Biochemist: The target is a BON domain-containing protein from Rhodococcus: MEFESRLPQYVVAHIRRVFAEDPRTSELGVRVSIRGETVHLSGEVSTQHRKHELESIVAEIYPDVQVHNDIHVVSSAEPQPECEDLT
The starting nanobody, numbered sequentially, is: DVQLVESGGGLVHPGGSLRLSCAASGRTNSILAMGWFRQAPGKDREFVAAILRDGAGAYYADSVQGRFTISRDNDKNSVYLQMNSLKPEDTAVYYCAALSTIRNTPTPENYKYWGRGTQVTVSS

Computed backbone of the complex, before any changes:
């Protein structure tokens, strides 16, 4: 149904615009997507505080929408860890 | 906290027209879509029509397709239902409803906010 297919696109576009316009959240590399009924945040930020700020902004816009925050916090001093296990 | 207020209901003869209005107030930024449901006596509340917040898409129940038109004003806080070629089976209380989640199946359970309803009666 055409109405139902547009709703995720609208929500993603709105969140991306808010992220771009807010000085707290104009981070490169944060992605916003919808899977089912949930907003998914992914990408990388430099602090845990920034990760939580992005989730909070979505919750302020859409308090009734579930958010899955899969953003990785990556410090400037931390190289990618050596992998000890296969999967 | 969103409030929805309907107006425009009334009594008309078969084949007549009515225009319903719904004004939204409060935390309207969280609204993703607005629409109309109706409930006839002794029946379940059923979907009539809905429109996306930006006005780009509209959806109708099969029973009203081609006869009813949903639209929004430029402020996107009000929606309208133009009902043409009305039939006795359109007699019902019409409720404005607002969707605040990405659950977009057109059932009453997915709509969080509701108006008090406006009566539409189509009778000879």
């Amino acid at each position: 149904m055409e109405f139902e297919s547009r709703l995720p696109q609208y929500v993603v576009a709105h969140i991306r615009r808010v992220f771009a316009e807010d000085p707290r959240t104009s981070e490169l590399g944060v992605r916003v997507s919808i899977r089912g009924e949930t907003v998914h945040l992914s990408g990388e930020v430099s602090t845990q505080h920034r990760k939580h700020e992005l989730e909070s902004i979505v919750a302020e816009i859409y308090p009734d929408v579930q958010v899955h925050n899969d953003i990785h916090v990556v410090s400037s001093a931390e190289p990618q860890p050596e992998c000890e296990d296969l999967t | 906290d969103v409030q929805l207020v309907e107006s425009g209901g009334g009594l008309v003869h078969p084949g007549g027209s009515l225009r319903l209005s719904c004004a939204a107030s409060g935390r309207t930024n969280s609204i993703l879509a607005m629409g109309w449901f109706r409930q006839a006596p002794g029946k379940d509340r059923e979907f009539v029509a809905a429109i996306l917040r930006d006005g780009a898409g509209a959806y109708y129940a099969d029973s009203v397709q081609g006869r009813f038109t949903i639209s929004r004003d430029n402020d996107k806080n009000s929606v309208y239902l133009q009902m043409n070629s009305l039939k006795p089976e359109d007699t019902a209380v019409y409720y404005c409803a607002a969707l605040s989640t990405i659950r977009n199946t057109p059932t009453p359970e997915n709509y969080k906010y509701w108006g008090r309803g406006t009566q539409v009666t189509v009778s000879s």

Structural biologist: Every structure and binding outcome here is a computed prediction, not an assay result.

Biochemist: Are the binder mutations L to G at position 52 and Y to F at position 59 an improvement or a regression?

Structural biologist: Neither; predicted binding is on par, so the parent sequence stays. In CDR2, G52 gives up leucine's packing on target F3, R6 and L7, while F59 keeps F3 and adds M1 and E2. The effects may cancel.

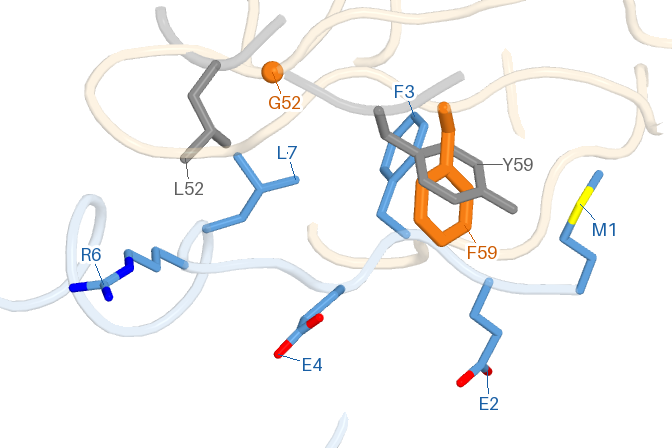
Y59F and L52G near target F3, R6 and L7, with old side chains gray, new ones orange and target residues blue. Dashes in these pictures mark polar contacts in a single prediction; some don't hold up in repeat predictions, and the text doesn't count them.

Biochemist: With A to P at 33 and T to M at 105, is binding tighter or looser?

Structural biologist: Much looser, by prediction. Binder A33 has no steady contact and T105 only grazes target E4. The variant has no reliable pose, so the cause is unclear.

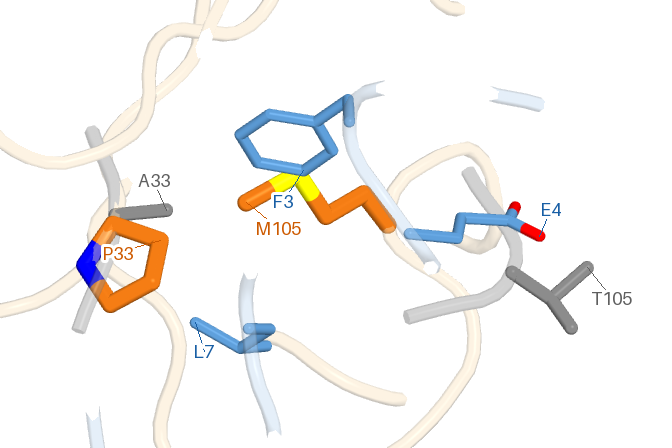
T105M and A33P overlaid on the parent's pose, near target F3, E4 and L7.

Biochemist: Do R to K at 53, Y to A at 59 and L to I at 99 improve affinity?

Structural biologist: No, predicted affinity drops. In the parent, R53 hydrogen-bonds to target Y10, Y59 rests on F3, and L99 brushes L7. Removing the ring at 59 may hurt, but the variant's placement is uncertain.

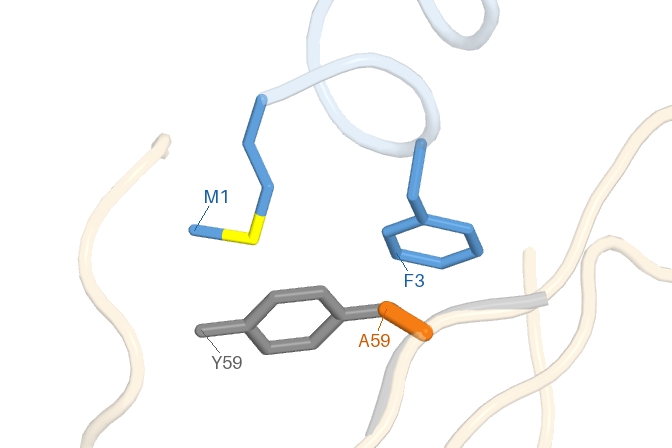
Y59A overlaid on the parent's pose, near target M1 and F3.

Biochemist: Are Y to Q at 59 and S to K at 100 likely to strengthen binding?

Structural biologist: No, they probably weaken it, and no dependable pose emerges. Binder 59 again loses its ring, and lysine, despite its complementary charge, may be too long to replace serine's hydrogen bond to target D64.

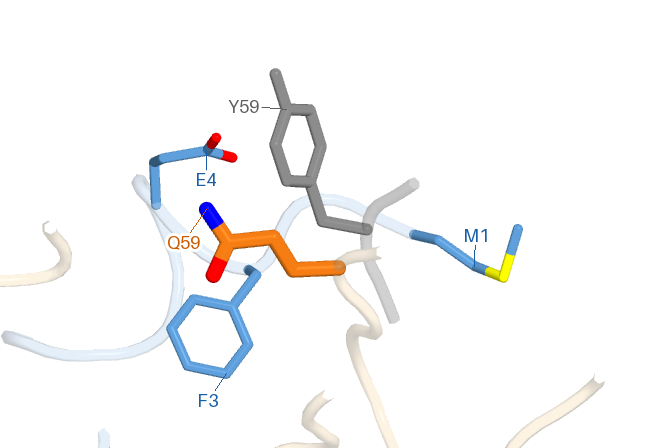
Y59Q near target M1, F3 and E4.

Biochemist: Should R to W at 53 and T to P at 105 keep, gain or lose binding?

Structural biologist: They are likely to gain binding, and this becomes the parent sequence. W53 loses arginine's hydrogen bond but still packs on target Y10, while P105 in CDR3 reaches F3. Both plausibly suit these aromatic helix residues, though their contributions aren't separated.

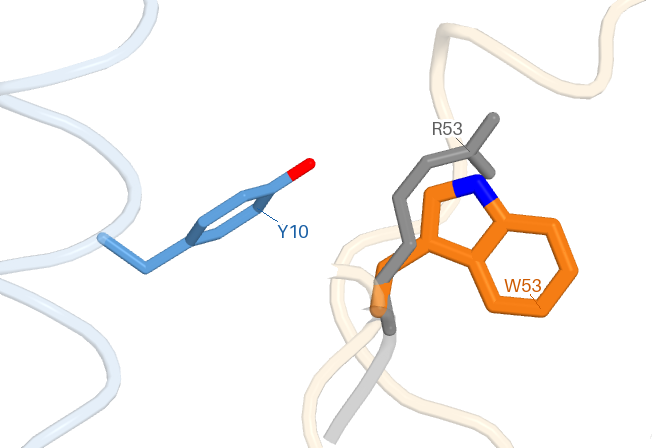
R53W beside target Y10.

Biochemist: Does a variant with N to D at 29, S to L at 100 and N to R at 104 retain less affinity?

Structural biologist: Yes, far less is predicted. Binder N29 and N104 hardly touch the target, whereas S100 hydrogen-bonds to its D64, which leucine's side chain cannot do. Without a trustworthy pose, that explanation is tentative.

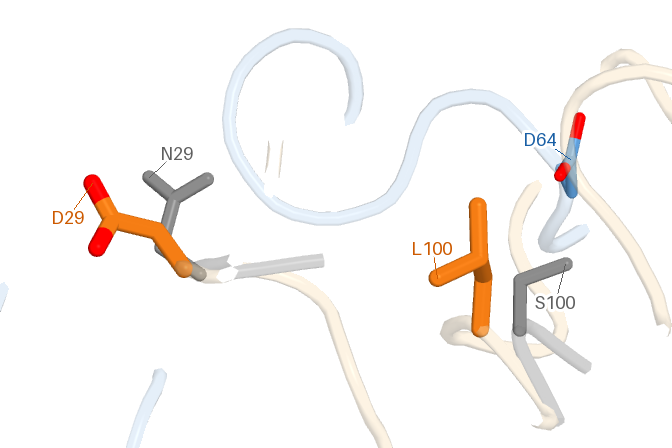
S100L and N29D overlaid on the parent's pose, with target D64.

Biochemist: Is L to I at 32 an improvement or a regression?

Structural biologist: A large predicted improvement, and it is carried forward. This CDR1 residue keeps target V11 and Y62 and trades Y10 for L7. Elsewhere, binder S30 gains a hydrogen bond to the target's I61 backbone, and A50 packs on F3. Isoleucine's earlier branching may seat the loop better on this hydrophobic patch.

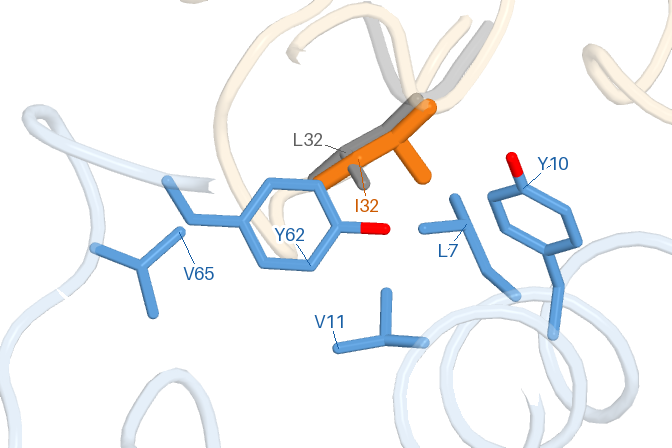
L32I among target L7, Y10, V11, Y62 and V65.

Biochemist: Do I to A at 31 and T to H at 101 make a tighter or looser binder?

Structural biologist: A far looser one in the model. Binder 31 skims target Y10 either way, but H101 loses threonine's packing on D64 and only brushes E37. Histidine may be too bulky there, or I31 may support its own loop. New contacts elsewhere with target M1 and P8 don't compensate.

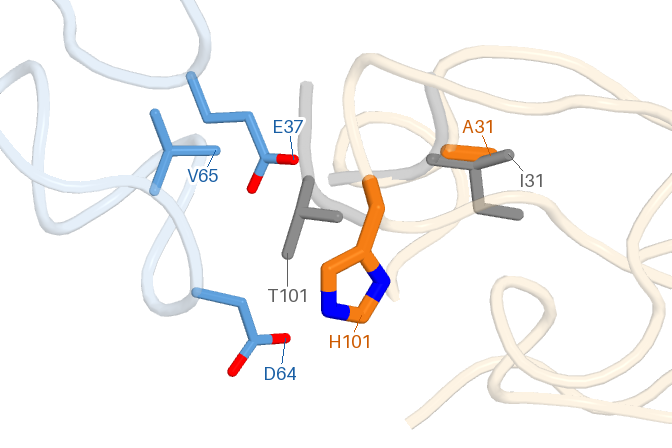
T101H and I31A, with target E37, D64 and V65.

Biochemist: Do D to Y at 54 and G to I at 57 improve affinity?

Structural biologist: No, predicted affinity falls sharply. Binder 54 moves from target Y10 to H14, and I57 presses on F3 and R6, which glycine only grazes. The binder's S30 loses its hydrogen bond, so the added bulk in CDR2 may shift the neighbouring loop.

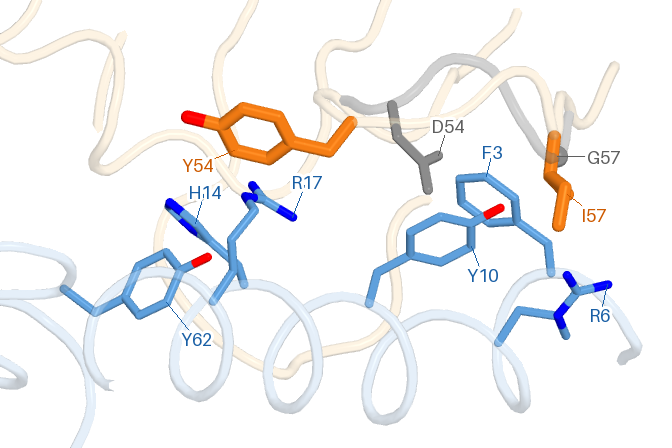
D54Y and G57I near target F3, R6, Y10 and H14.

Biochemist: Are A to E at 50 and I to V at 102 likely to strengthen binding?

Structural biologist: No, they probably weaken it greatly. E50 still meets target F3, but puts a charge against a nonpolar ring. The shorter V102 keeps target V11, I34 and E37 but loses L7 and V65. Binder L52 and P105 also leave F3, though P106 reaches it. Either mutation could be responsible.

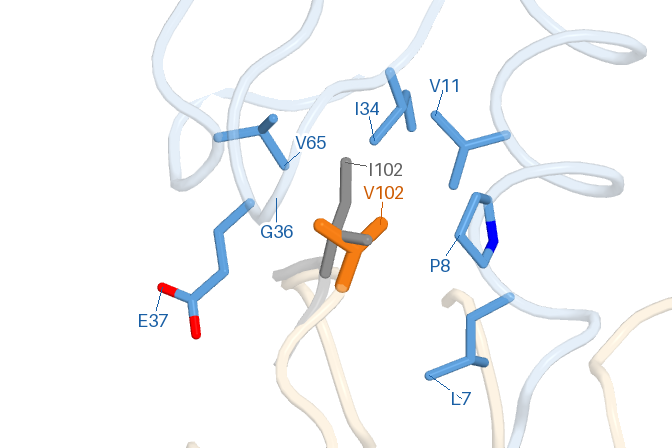
I102V among target L7, V11, I34, E37 and V65.

Biochemist: Should L to S at 99 keep, gain or lose binding?

Structural biologist: It is likely to lose binding. Leucine only grazes target L7, yet with serine that contact goes, as does binder P105's packing on L7, although A33 gains F3. I infer that leucine helps support CDR3.

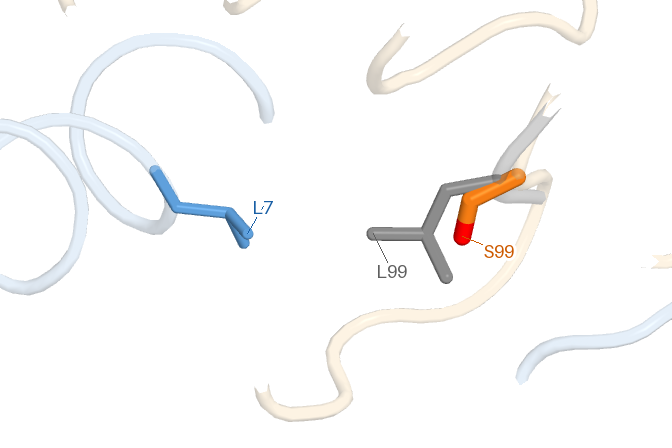
L99S near target L7.

Biochemist: Does a variant with S to T at 100, R to K at 103 and N to T at 104 retain less affinity?

Structural biologist: No, it is predicted to hold more, and becomes the parent sequence. T100 preserves the hydrogen bond to target D64, K103 preserves the salt bridge to E37, and T104 loses a faint touch on E4. These contacts don't explain the gain.

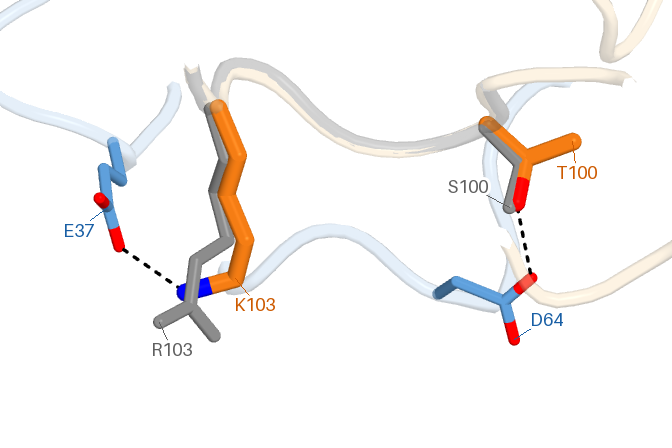
R103K and S100T with target E37 and D64.

Biochemist: Are N to H at 29 and A to G at 56 an improvement or a regression?

Structural biologist: Neither; they are computed to be on par and aren't kept. H29 packs on target I61, which asparagine only brushes, and G56 forms a backbone hydrogen bond to R6, which alanine grazes.

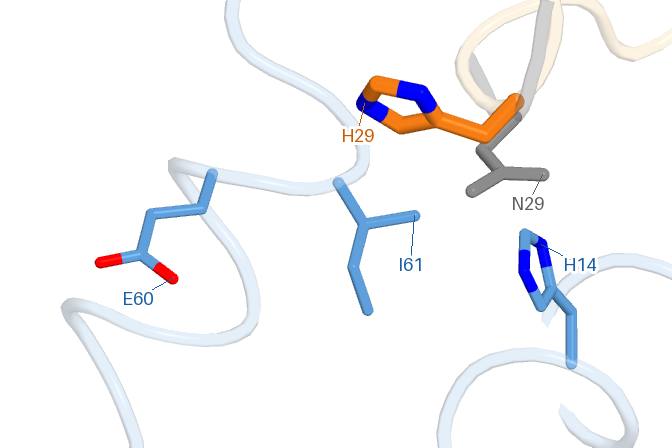
N29H near target H14, E60 and I61.

Biochemist: With I to Y at 102 and Y to D at 113, is binding tighter or looser?

Structural biologist: Far looser, according to the prediction. Y102 keeps isoleucine's contacts, adds target P8, and hydrogen-bonds to the backbone of E37 and T38, while D113 loses a light touch on D64. The contacts don't account for the drop. The ring may crowd the site, or acidic D64 may repel the aspartate.

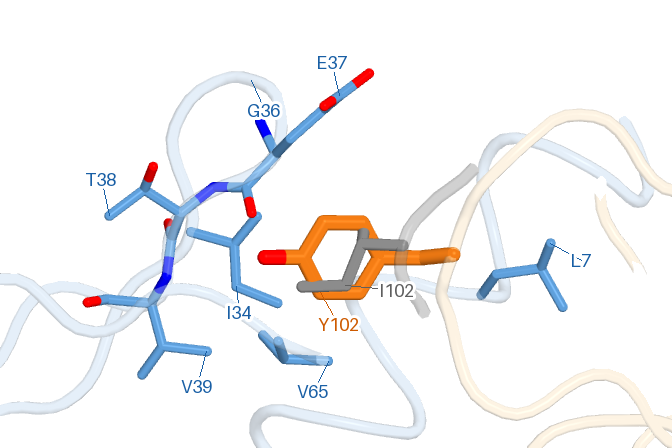
I102Y among target L7, I34, E37, T38 and V65.

Biochemist: Does A to G at 56 alone improve affinity?

Structural biologist: No, predicted affinity is steady and the parent stays. The backbone hydrogen bond to target R6 appears again, perhaps offset by glycine's flexibility.

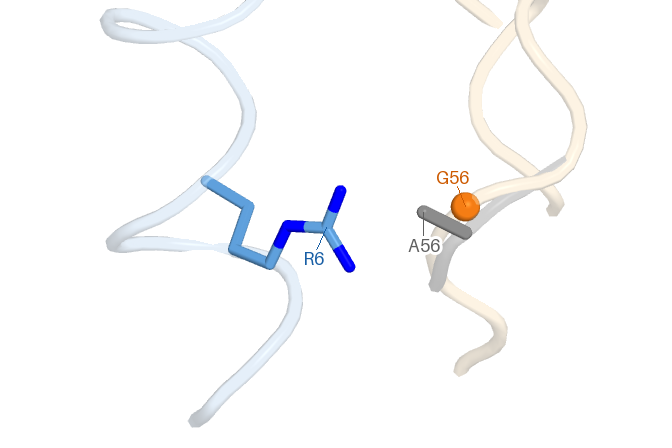
A56G beside target R6.

Biochemist: Is T to A at 101 likely to strengthen binding?

Structural biologist: No, it is probably neutral, and isn't kept. Alanine packs on target D64 as threonine does, suggesting the hydroxyl is dispensable.

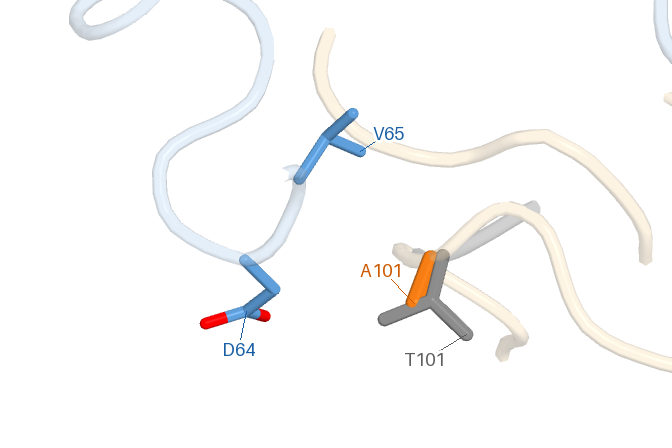
T101A near target D64 and V65.

Biochemist: Which design is best overall?

Structural biologist: The one combining L to I at 32, R to W at 53, S to T at 100, R to K at 103, N to T at 104 and T to P at 105. It has a confidently modelled interface and is predicted to bind far better than the start: DVQLVESGGGLVHPGGSLRLSCAASGRTNSIIAMGWFRQAPGKDREFVAAILWDGAGAYYADSVQGRFTISRDNDKNSVYLQMNSLKPEDTAVYYCAALTTIKTPPTPENYKYWGRGTQVTVSS

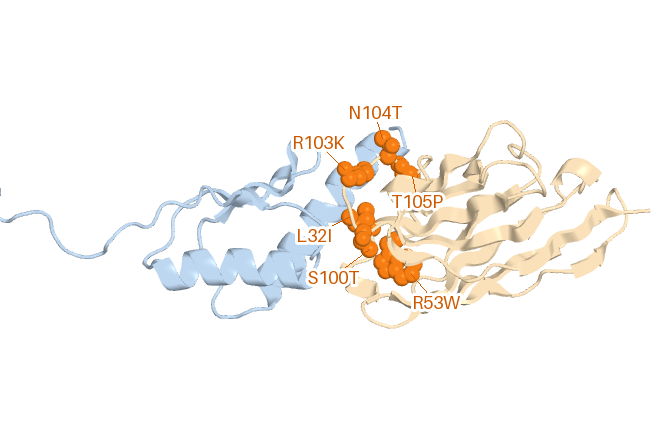
The final complex, with the target pale blue, the binder pale orange and changed side chains as orange spheres.

Biochemist: What does this target want from a binder?

Structural biologist: The predictions favor close nonpolar packing on its F3, L7, Y10 and V11. Binder I32 is the clearest single gain, and L99 seems to give support. W53 covers target Y10, while A50, L52, P105 and an aromatic at 59 surround F3. Binder I102 reaches from target L7 to I34 and V65.

For the target's acidic loops, they favor a small hydroxyl side chain at binder 100 and a small residue at 101 against D64, with positive charges at 103 for E37 and 112 for D64. Binder R27 and S30 hydrogen-bond to the backbone of target E60 and I61.

Avoid serine at binder 99. More tentatively, since these changes come in combinations, avoid charge at 50, bulk at 54, 57, 100 or 101, losing the ring at 59, and resizing I102. Extra contacts alone don't ensure better predicted binding.